# Mutating a minibinder against a Lactococcus ArsC/Spx/MgsR protein

How does a small protein grip a surface that is part greasy, part charged and part bare backbone? That was the problem posed by this site on an ArsC/Spx/MgsR family protein from Lactococcus, where helices bearing leucines and polar residues flanked a loop with an aspartate and two glycines.

Target sequence: MIKFYYRQGCGSSQKAKSWFEKYKINVDMKRMGEISKQDLQKILSYMDGGIETITKRSSMSNPQTQSSLDMLLEMNLDEGLEYLSRNAYLLRSPIVLDENKVQVGYNMDDLRQFFPREYRRLELATDQGFI

Starting binder, 94 residues: MRLRIRITAEGARASGSFRDDDGQPVDYDLDVRPNPNEPELFDGTLTLRRAGEEFEVTLLIRPAAGKVSIAAPAKARPIAKKFARHLRRHLRAQ

Computed backbone of the complex, before any changes:
Amino acid sequence: MIKFYYRQGCGSSQKAKSWFEKYKINVDMKRMGEISKQDLQKILSYMDGGIETITKRSSMSNPQTQSSLDMLLEMNLDEGLEYLSRNAYLLRSPIVLDENKVQVGYNMDDLRQFFPREYRRLELATDQGFI
Amino acid sequence: MRLRIRITAEGARASGSFRDDDGQPVDYDLDVRPNPNEPELFDGTLTLRRAGEEFEVTLLIRPAAGKVSIAAPAKARPIAKKFARHLRRHLRAQ
């Protein structure tokens, strides 16, 4: 089952939600604040880089958020993931994952990784014009 | 740099040296162990030594997917990233 972590009032979250609705792909909608430490470890383990790949950009954030992000960079992995699970506002939005795939942020081309095979067969049947 | 490591279900160990972007030698020891919660995920402990300093870096490794994530102190982050790029390249070549 695809988990879809969203933030209310986030344009990227809304765009990703609309993409899944357009292609009729079912997702388990979750607020970003519901994210567990275990899911954060899984998300990070599919990223190339470090914890910065899943967090907001410090240079684009208010001073309090900048300070929190700077502190995070000095934490060890276990501490950092625990801190993020309790401070989910520091995370990029949305975050989409299933058993073996992760997408952080909105990218329409990368969201195609969540197409099921069944969807492709249904599209071909529709394109053949059977009414 | 050529990494000589084979990650099996029990993990792996490797050691060696490489040069950072300034040409300084960096010695490394990597200990890879299976993650207790996910069979395809491995925890890496990477020790880096440069100019008398020692740094510990934690890795999250998915060998089948060719993914490597790092957690490193700020001073070690550039050399840890360089090591991670080499490890990713090695995993993806297999």
């Amino acid at each position: 089952m695809i988990k879809f972590y969203y933030r209310q009032g986030c344009g990227s979250s809304q765009k990703a939600k609309s993409w899944f609705e357009k292609y009729k792909i079912n997702v388990d909608m979750k607020r970003m604040g519901e994210i567990s430490k275990q899911d954060l470890q899984k998300i990070l383990s599919y990223m190339d880089g470090g914890i910065e790949t899943i967090t907001k950009r410090s240079s684009m954030s208010n001073p309090q958020t900048q300070s929190s992000l700077d502190m995070l960079l000095e934490m060890n992995l276990d501490e950092g993931l625990e801190y993020l699970s309790r401070n989910a506002y520091l995370l990029r939005s949305p975050i989409v994952l299933d058993e073996n795939k992760v997408q952080v942020g909105y990218n329409m081309d990368d969201l195609r990784q969540f197409f099921p095979r069944e969807y492709r067969r249904l599209e071909l049947a529709t394109d053949q014009g059977f009414i | 740099m050529r990494l000589r490591i084979r990650i099996t279900a029990e993990g792996a160990r490797a050691s060696g040296s490489f040069r950072d972007d300034d040409g300084q030698p960096v010695d490394y020891d990597l200990d890879v162990r299976p993650n207790p919660n996910e069979p395809e995920l491995f925890d890496g402990t990477l020790t880096l030594r440069r100019a008398g300093e020692e740094f510990e870096v934690t890795l999250l490794i998915r060998p089948a997917a060719g993914k490597v994530s790092i957690a490193a102190p700020a001073k070690a982050r550039p050399i840890a990233k360089k090591f991670a790029r080499h490890l990713r390249r090695h995993l993806r070549a297999q």

All structures were predicted and all effects came from comparing modelled interfaces; nothing was measured.

At the start, binder residues Thr58, Leu60 and Ala71 rested against target Leu77. The binder's fifth strand ran along the target loop containing Asp48 and Gly49, while its Lys67, Arg88 and Arg92 formed salt bridges with that aspartate. Each candidate was built from, and compared with, the best design so far: the working design.

## Arg88Asp

Arg88Asp was predicted to diminish binding sharply. The arginine, on the binder's helix, had paired with target Asp48, and the candidate could not be placed with confidence. Repulsion between two carboxylates was a plausible cause.

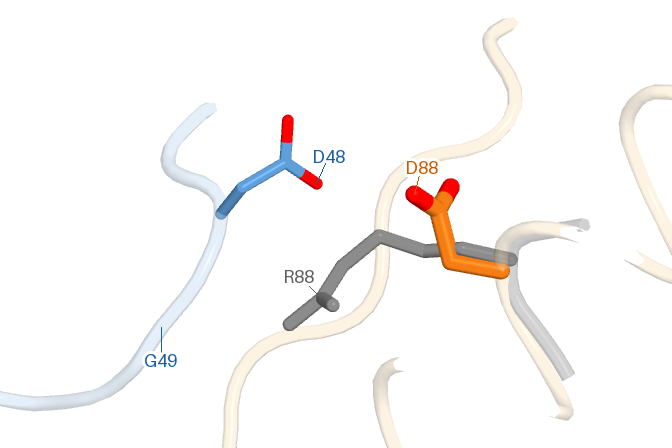
Arg88Asp near target Asp48 and Gly49, with the old side chain gray, the new one orange and target residues blue. Throughout, dashed lines are the polar contacts of just the one model drawn; a bond that most other predictions lack is treated as absent in the text.

## Arg77Phe

Arg77Phe, in the same helix, brought a large predicted loss. Arginine had donated a hydrogen bond to the backbone of target Leu73. A phenyl ring cannot do that, which may be why no reliable complex emerged.

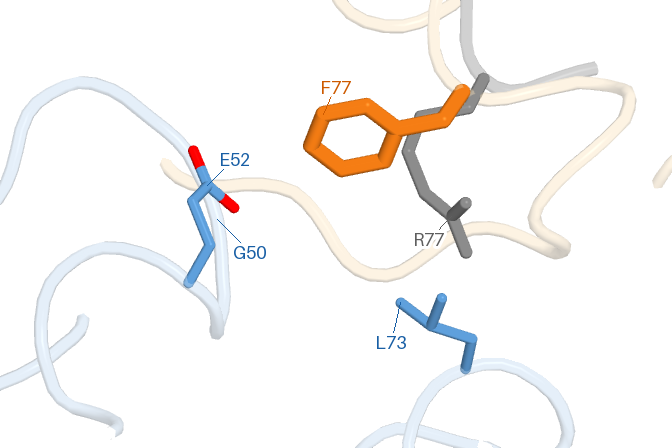
Arg77Phe with target Gly50, Glu52 and Leu73.

## Leu41Asn

With Leu41Asn, predicted binding was much weaker. This binder loop leucine had lain against target Gln41 and Ser45. The candidate's placement was uncertain, but polar asparagine probably covered that helix surface less well.

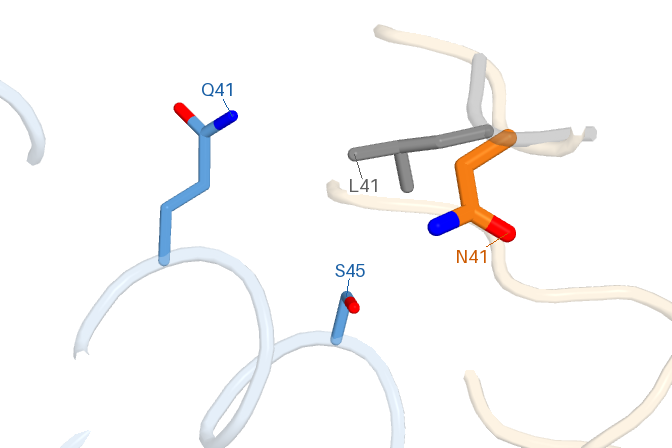
Leu41Asn, laid onto the earlier design's pose, with target Gln41 and Ser45.

## Arg88Tyr

Arg88Tyr scored far below the working design. A rigid, neutral ring replaced the flexible partner of target Asp48. It may have fitted poorly, though the model offered no trustworthy arrangement to inspect.

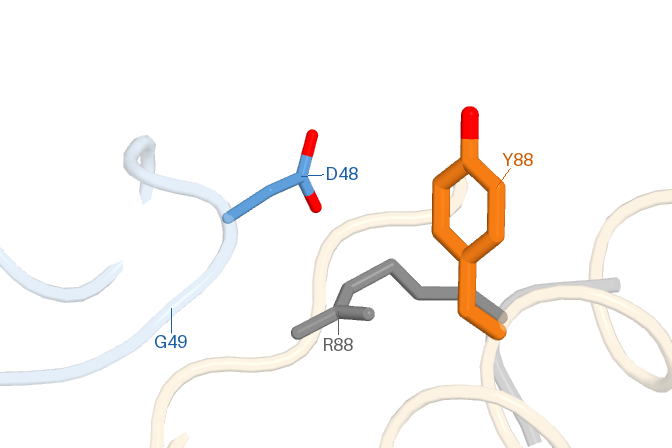
Arg88Tyr with target Asp48 and Gly49.

## Glu38Arg, Arg77Lys and Arg88Gln

Together, Glu38Arg, Arg77Lys and Arg88Gln were predicted to be strongly deleterious. They reversed a loop charge near target Lys42, shortened the side chain reaching target Leu73 and neutralized a partner of target Asp48. The complex became uncertain, and no single mutation could be blamed.

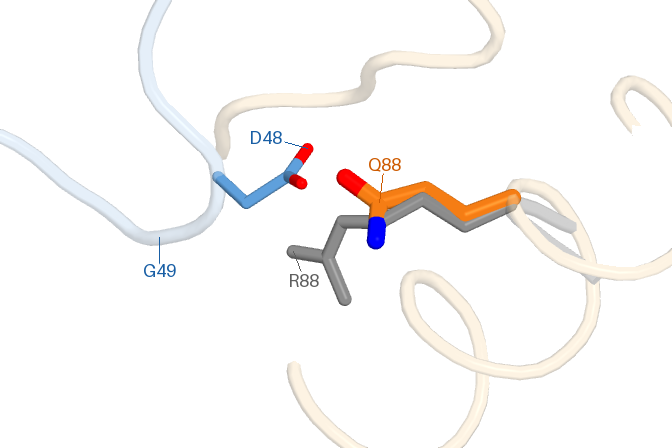
Arg88Gln, superimposed on the earlier design's pose, with target Asp48 and Gly49.

## Arg62Glu

A large predicted loss followed Arg62Glu. From the binder's fourth strand, arginine had leaned on and hydrogen-bonded to target Ser45 and Tyr46. Shorter, negative glutamate presumably could not do the same, and the candidate found no dependable position. The starting binder remained the working design.

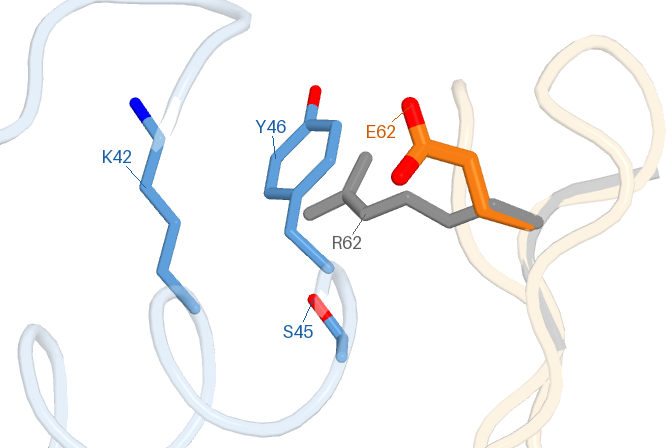
Arg62Glu, laid onto the earlier design's pose, with target Lys42, Ser45 and Tyr46.

## Leu3Ile

Leu3Ile was predicted to boost binding and was carried forward. Neither side chain at this loop position touched the target consistently. Elsewhere, binder Asn35 gained a hydrogen bond to target Gln41, binder Thr58 gained one to the backbone of target Leu77, and binder Ala71 met target Asn76. The salt bridge from binder Lys81 to target Glu52 disappeared. The effect seemed indirect, and the contacts did not reveal how it arose.

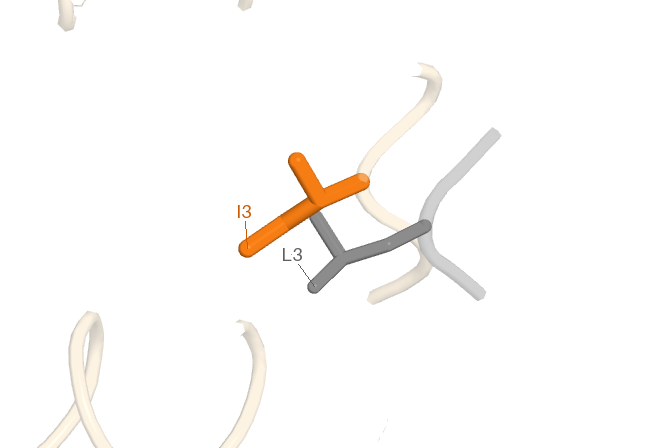
Leu3Ile, with no target residue close enough to draw.

## Arg88Leu

Predicted binding was weaker with Arg88Leu. Leucine still touched target Asp48, without a salt bridge. Binder Val68 gained a backbone hydrogen bond with target Gly49 and the Lys81 bridge returned, but the contacts acquired with Leu3Ile vanished. That wider rearrangement may have mattered more than the missing charge.

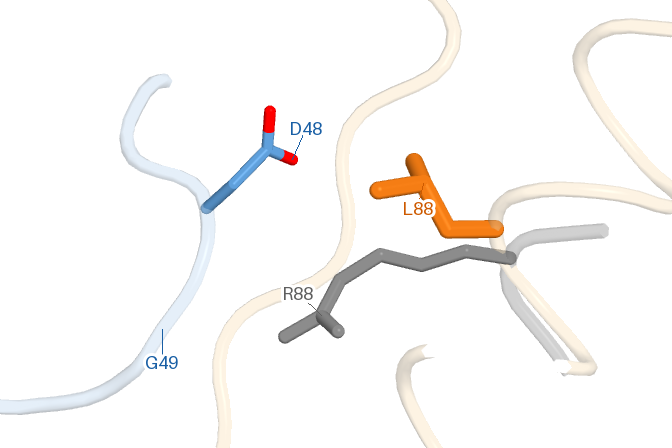
Arg88Leu with target Asp48 and Gly49.

## Pro73Ser

Pro73Ser was predicted to be deleterious. The loop proline had grazed target Glu74, whereas serine made no lasting contact. Again the contacts gained with Leu3Ile gave way to the Lys81 bridge. Proline's rigidity may have helped position the neighboring binder residues.

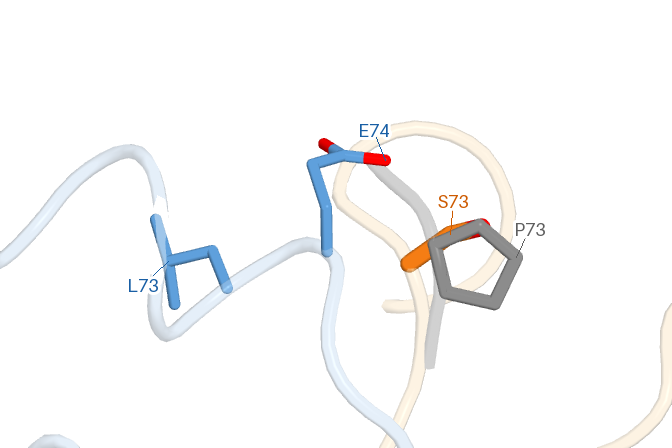
Pro73Ser with target Leu73 and Glu74.

## Lys67Arg

Lys67Arg, on the fifth strand, was predicted to be neutral and was not kept. Like lysine, arginine lay against target Tyr46 and paired with target Asp48. Its extra hydrogen bond to the Tyr46 backbone brought no evident advantage.

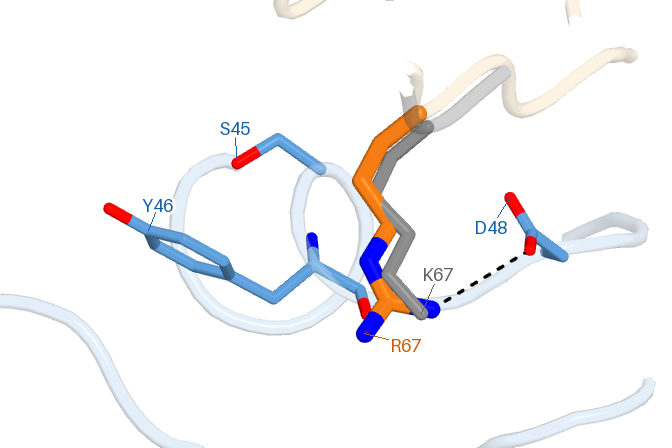
Lys67Arg with target Ser45, Tyr46 and Asp48.

## Ile70Tyr

Ile70Tyr produced a large predicted gain and joined the working design. Isoleucine, on the fifth strand, had made a backbone-to-backbone hydrogen bond with target Gly49. Tyrosine kept it, extended the pairing to target Ile51 and settled against target Gly49 and Gly50.

Glycines leave the backbone exposed, so a flat ring can lie close, and this probably helped seat the strand. The gain came even though binder Ser69 lost its bond to the backbone of target Met47, and binder Arg77 lost its polar links to target Leu73 and Glu74.

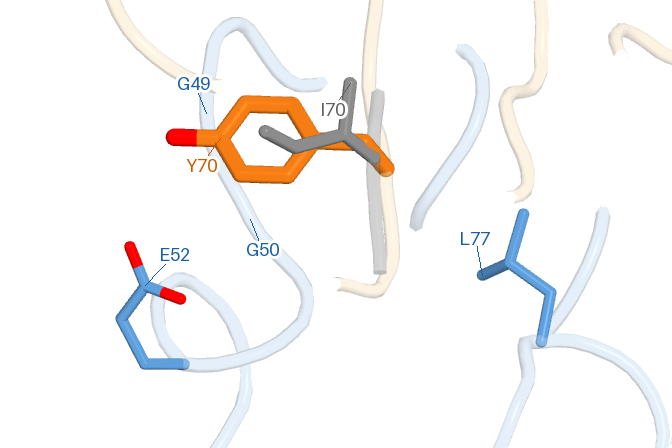
Ile70Tyr with target Gly49, Gly50, Glu52 and Leu77.

## Arg62Leu, Ala72Leu and Arg88His

The candidate combining Arg62Leu, Ala72Leu and Arg88His scored far below the working design. It removed the group that bonded to target Ser45 and Tyr46, enlarged a loop residue near target Leu73 and changed a partner of target Asp48. No convincing complex was modelled, and the three effects could not be separated.

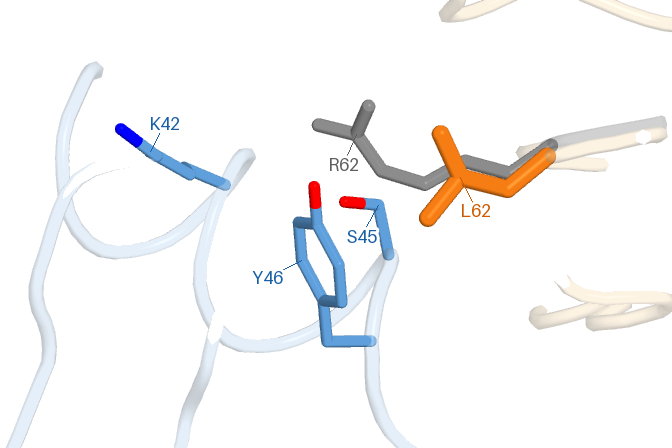
Arg62Leu with target Lys42, Ser45 and Tyr46.

## Leu59Ser, Val68Pro and Arg88Val

Leu59Ser, Val68Pro and Arg88Val jointly were predicted to diminish binding greatly. Binder Leu59 had only brushed target Leu77, while Arg88 and the backbone of Val68 had engaged target Asp48. Proline lacks an amide hydrogen and often disrupts strands, making it a suspect, but the placement was unreliable and any of the mutations could have contributed.

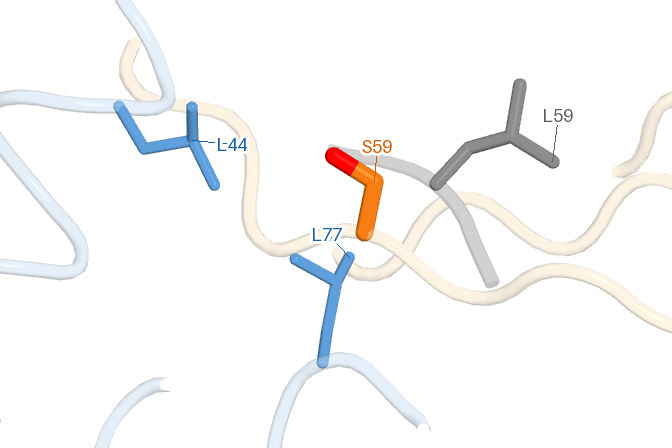
Leu59Ser, superimposed on the earlier design's pose, with target Leu44 and Leu77.

## Arg88Ile

Arg88Ile scored about level with the working design, which stayed as it was. Isoleucine remained against target Asp48 without the salt bridge, so that bridge appeared dispensable here, perhaps because binder Lys67 and Arg92 still supplied charge. Leucine had fared worse, but was tried before Tyr70 arrived, so either shape or background could explain the difference.

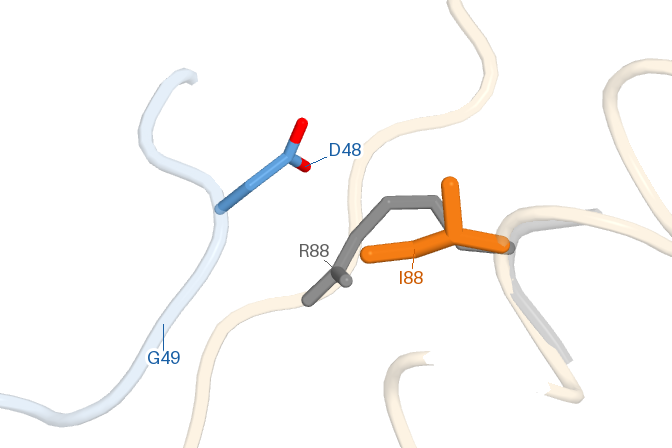
Arg88Ile with target Asp48 and Gly49.

## Asn37Thr, Lys67His and Arg88Ile

The combination of Asn37Thr, Lys67His and Arg88Ile was predicted to be beneficial, and all three were carried forward. In a binder loop, Thr37 hydrogen-bonded to target Gln41, where asparagine had merely skimmed target Gln38. His67 stayed against target Tyr46 and exchanged the salt bridge with target Asp48 for a hydrogen bond, while Ile88 rested on that aspartate. Less crowding of positive charges may have helped, though this candidate isolated no cause.

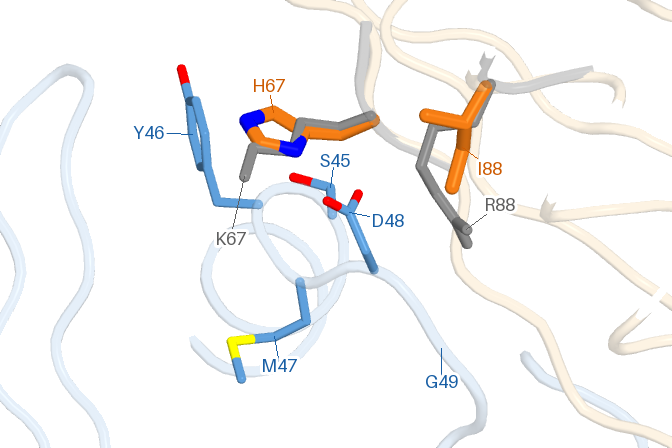
Lys67His and Arg88Ile with target Ser45, Tyr46, Met47, Asp48 and Gly49.

## Ser69His

Ser69His led to a predicted loss. Serine, on the fifth strand, had touched target Leu44 and bonded to its backbone. Histidine instead bonded to the backbones of target Met47, Gly49 and Ile51, and binder Arg77 regained its bond to target Leu73. However, binder Leu60 left target Leu44, and binder Tyr70 lost its pairing with target Ile51. The larger residue apparently made contacts at its neighbors' expense.

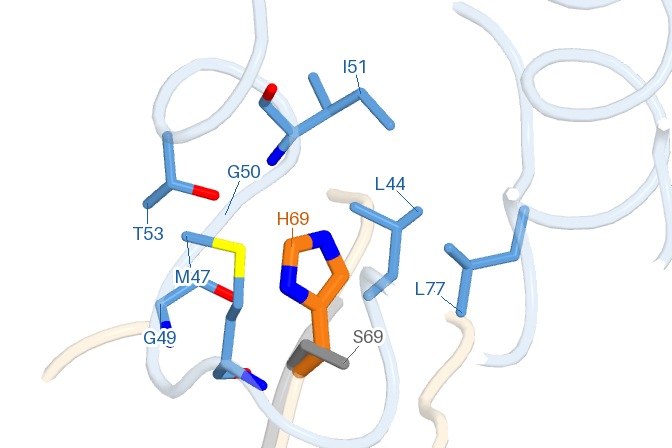
Ser69His with target residues including Leu44, Met47, Gly49, Gly50 and Ile51.

## Thr37Asn

The reversion Thr37Asn left predicted binding about the same, and threonine was retained. Asparagine lost the hydrogen bond to target Gln41 and scarcely reached it. The earlier triple mutation's gain therefore probably came from His67, alone or together with Ile88.

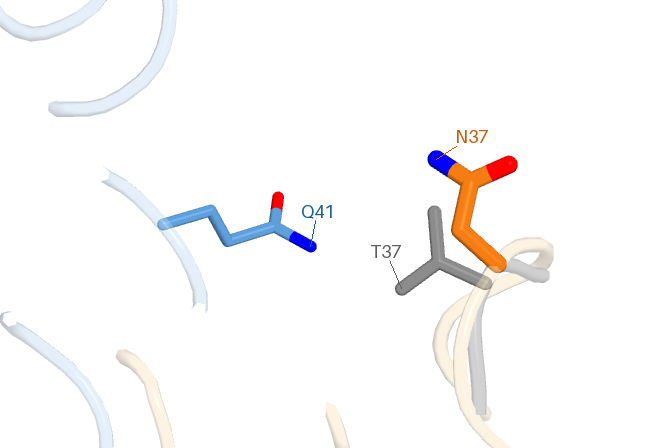
Thr37Asn with target Gln41.

## The final design

The best design carried Leu3Ile, Asn37Thr, Lys67His, Ile70Tyr and Arg88Ile. Its interface was modelled confidently, and its predicted binding was far stronger than the starting binder's.

Final sequence: MRIRIRITAEGARASGSFRDDDGQPVDYDLDVRPNPTEPELFDGTLTLRRAGEEFEVTLLIRPAAGHVSYAAPAKARPIAKKFARHLIRHLRAQ

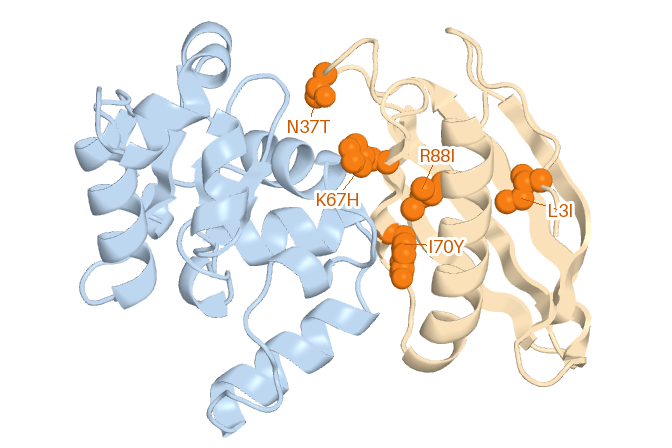
The final complex, with the target pale blue, the binder pale orange and side chains that differ from the start as orange spheres.

## What this target wants from a binder

The predictions favored a binder strand, residues 68 to 70, hydrogen-bonded along target Asp48 to Ile51, with tyrosine at 70 covering the glycines and a small serine at 69. Alongside it, they favored hydrophobic Leu41 against target Gln41 and Ser45, and long, hydrogen-bonding Arg62 across target Ser45 and Tyr46. Binder Thr58, Leu60 and Ala71 covered target Leu77, although they were never varied.

Around target Asp48, the preferred binder combined polar His67, aliphatic Ile88 and charged Arg92. Ile3 and Pro73 seemed to help indirectly, while position 37 accepted threonine or asparagine.

The predictions argued against acidic residues at binder positions 62 and 88, asparagine at 41, histidine at 69, phenylalanine at 77, and tyrosine or leucine at 88, at least in the backgrounds tried. Extra hydrogen bonds alone did not guarantee a predicted gain: the largest came when close packing and backbone pairing improved together.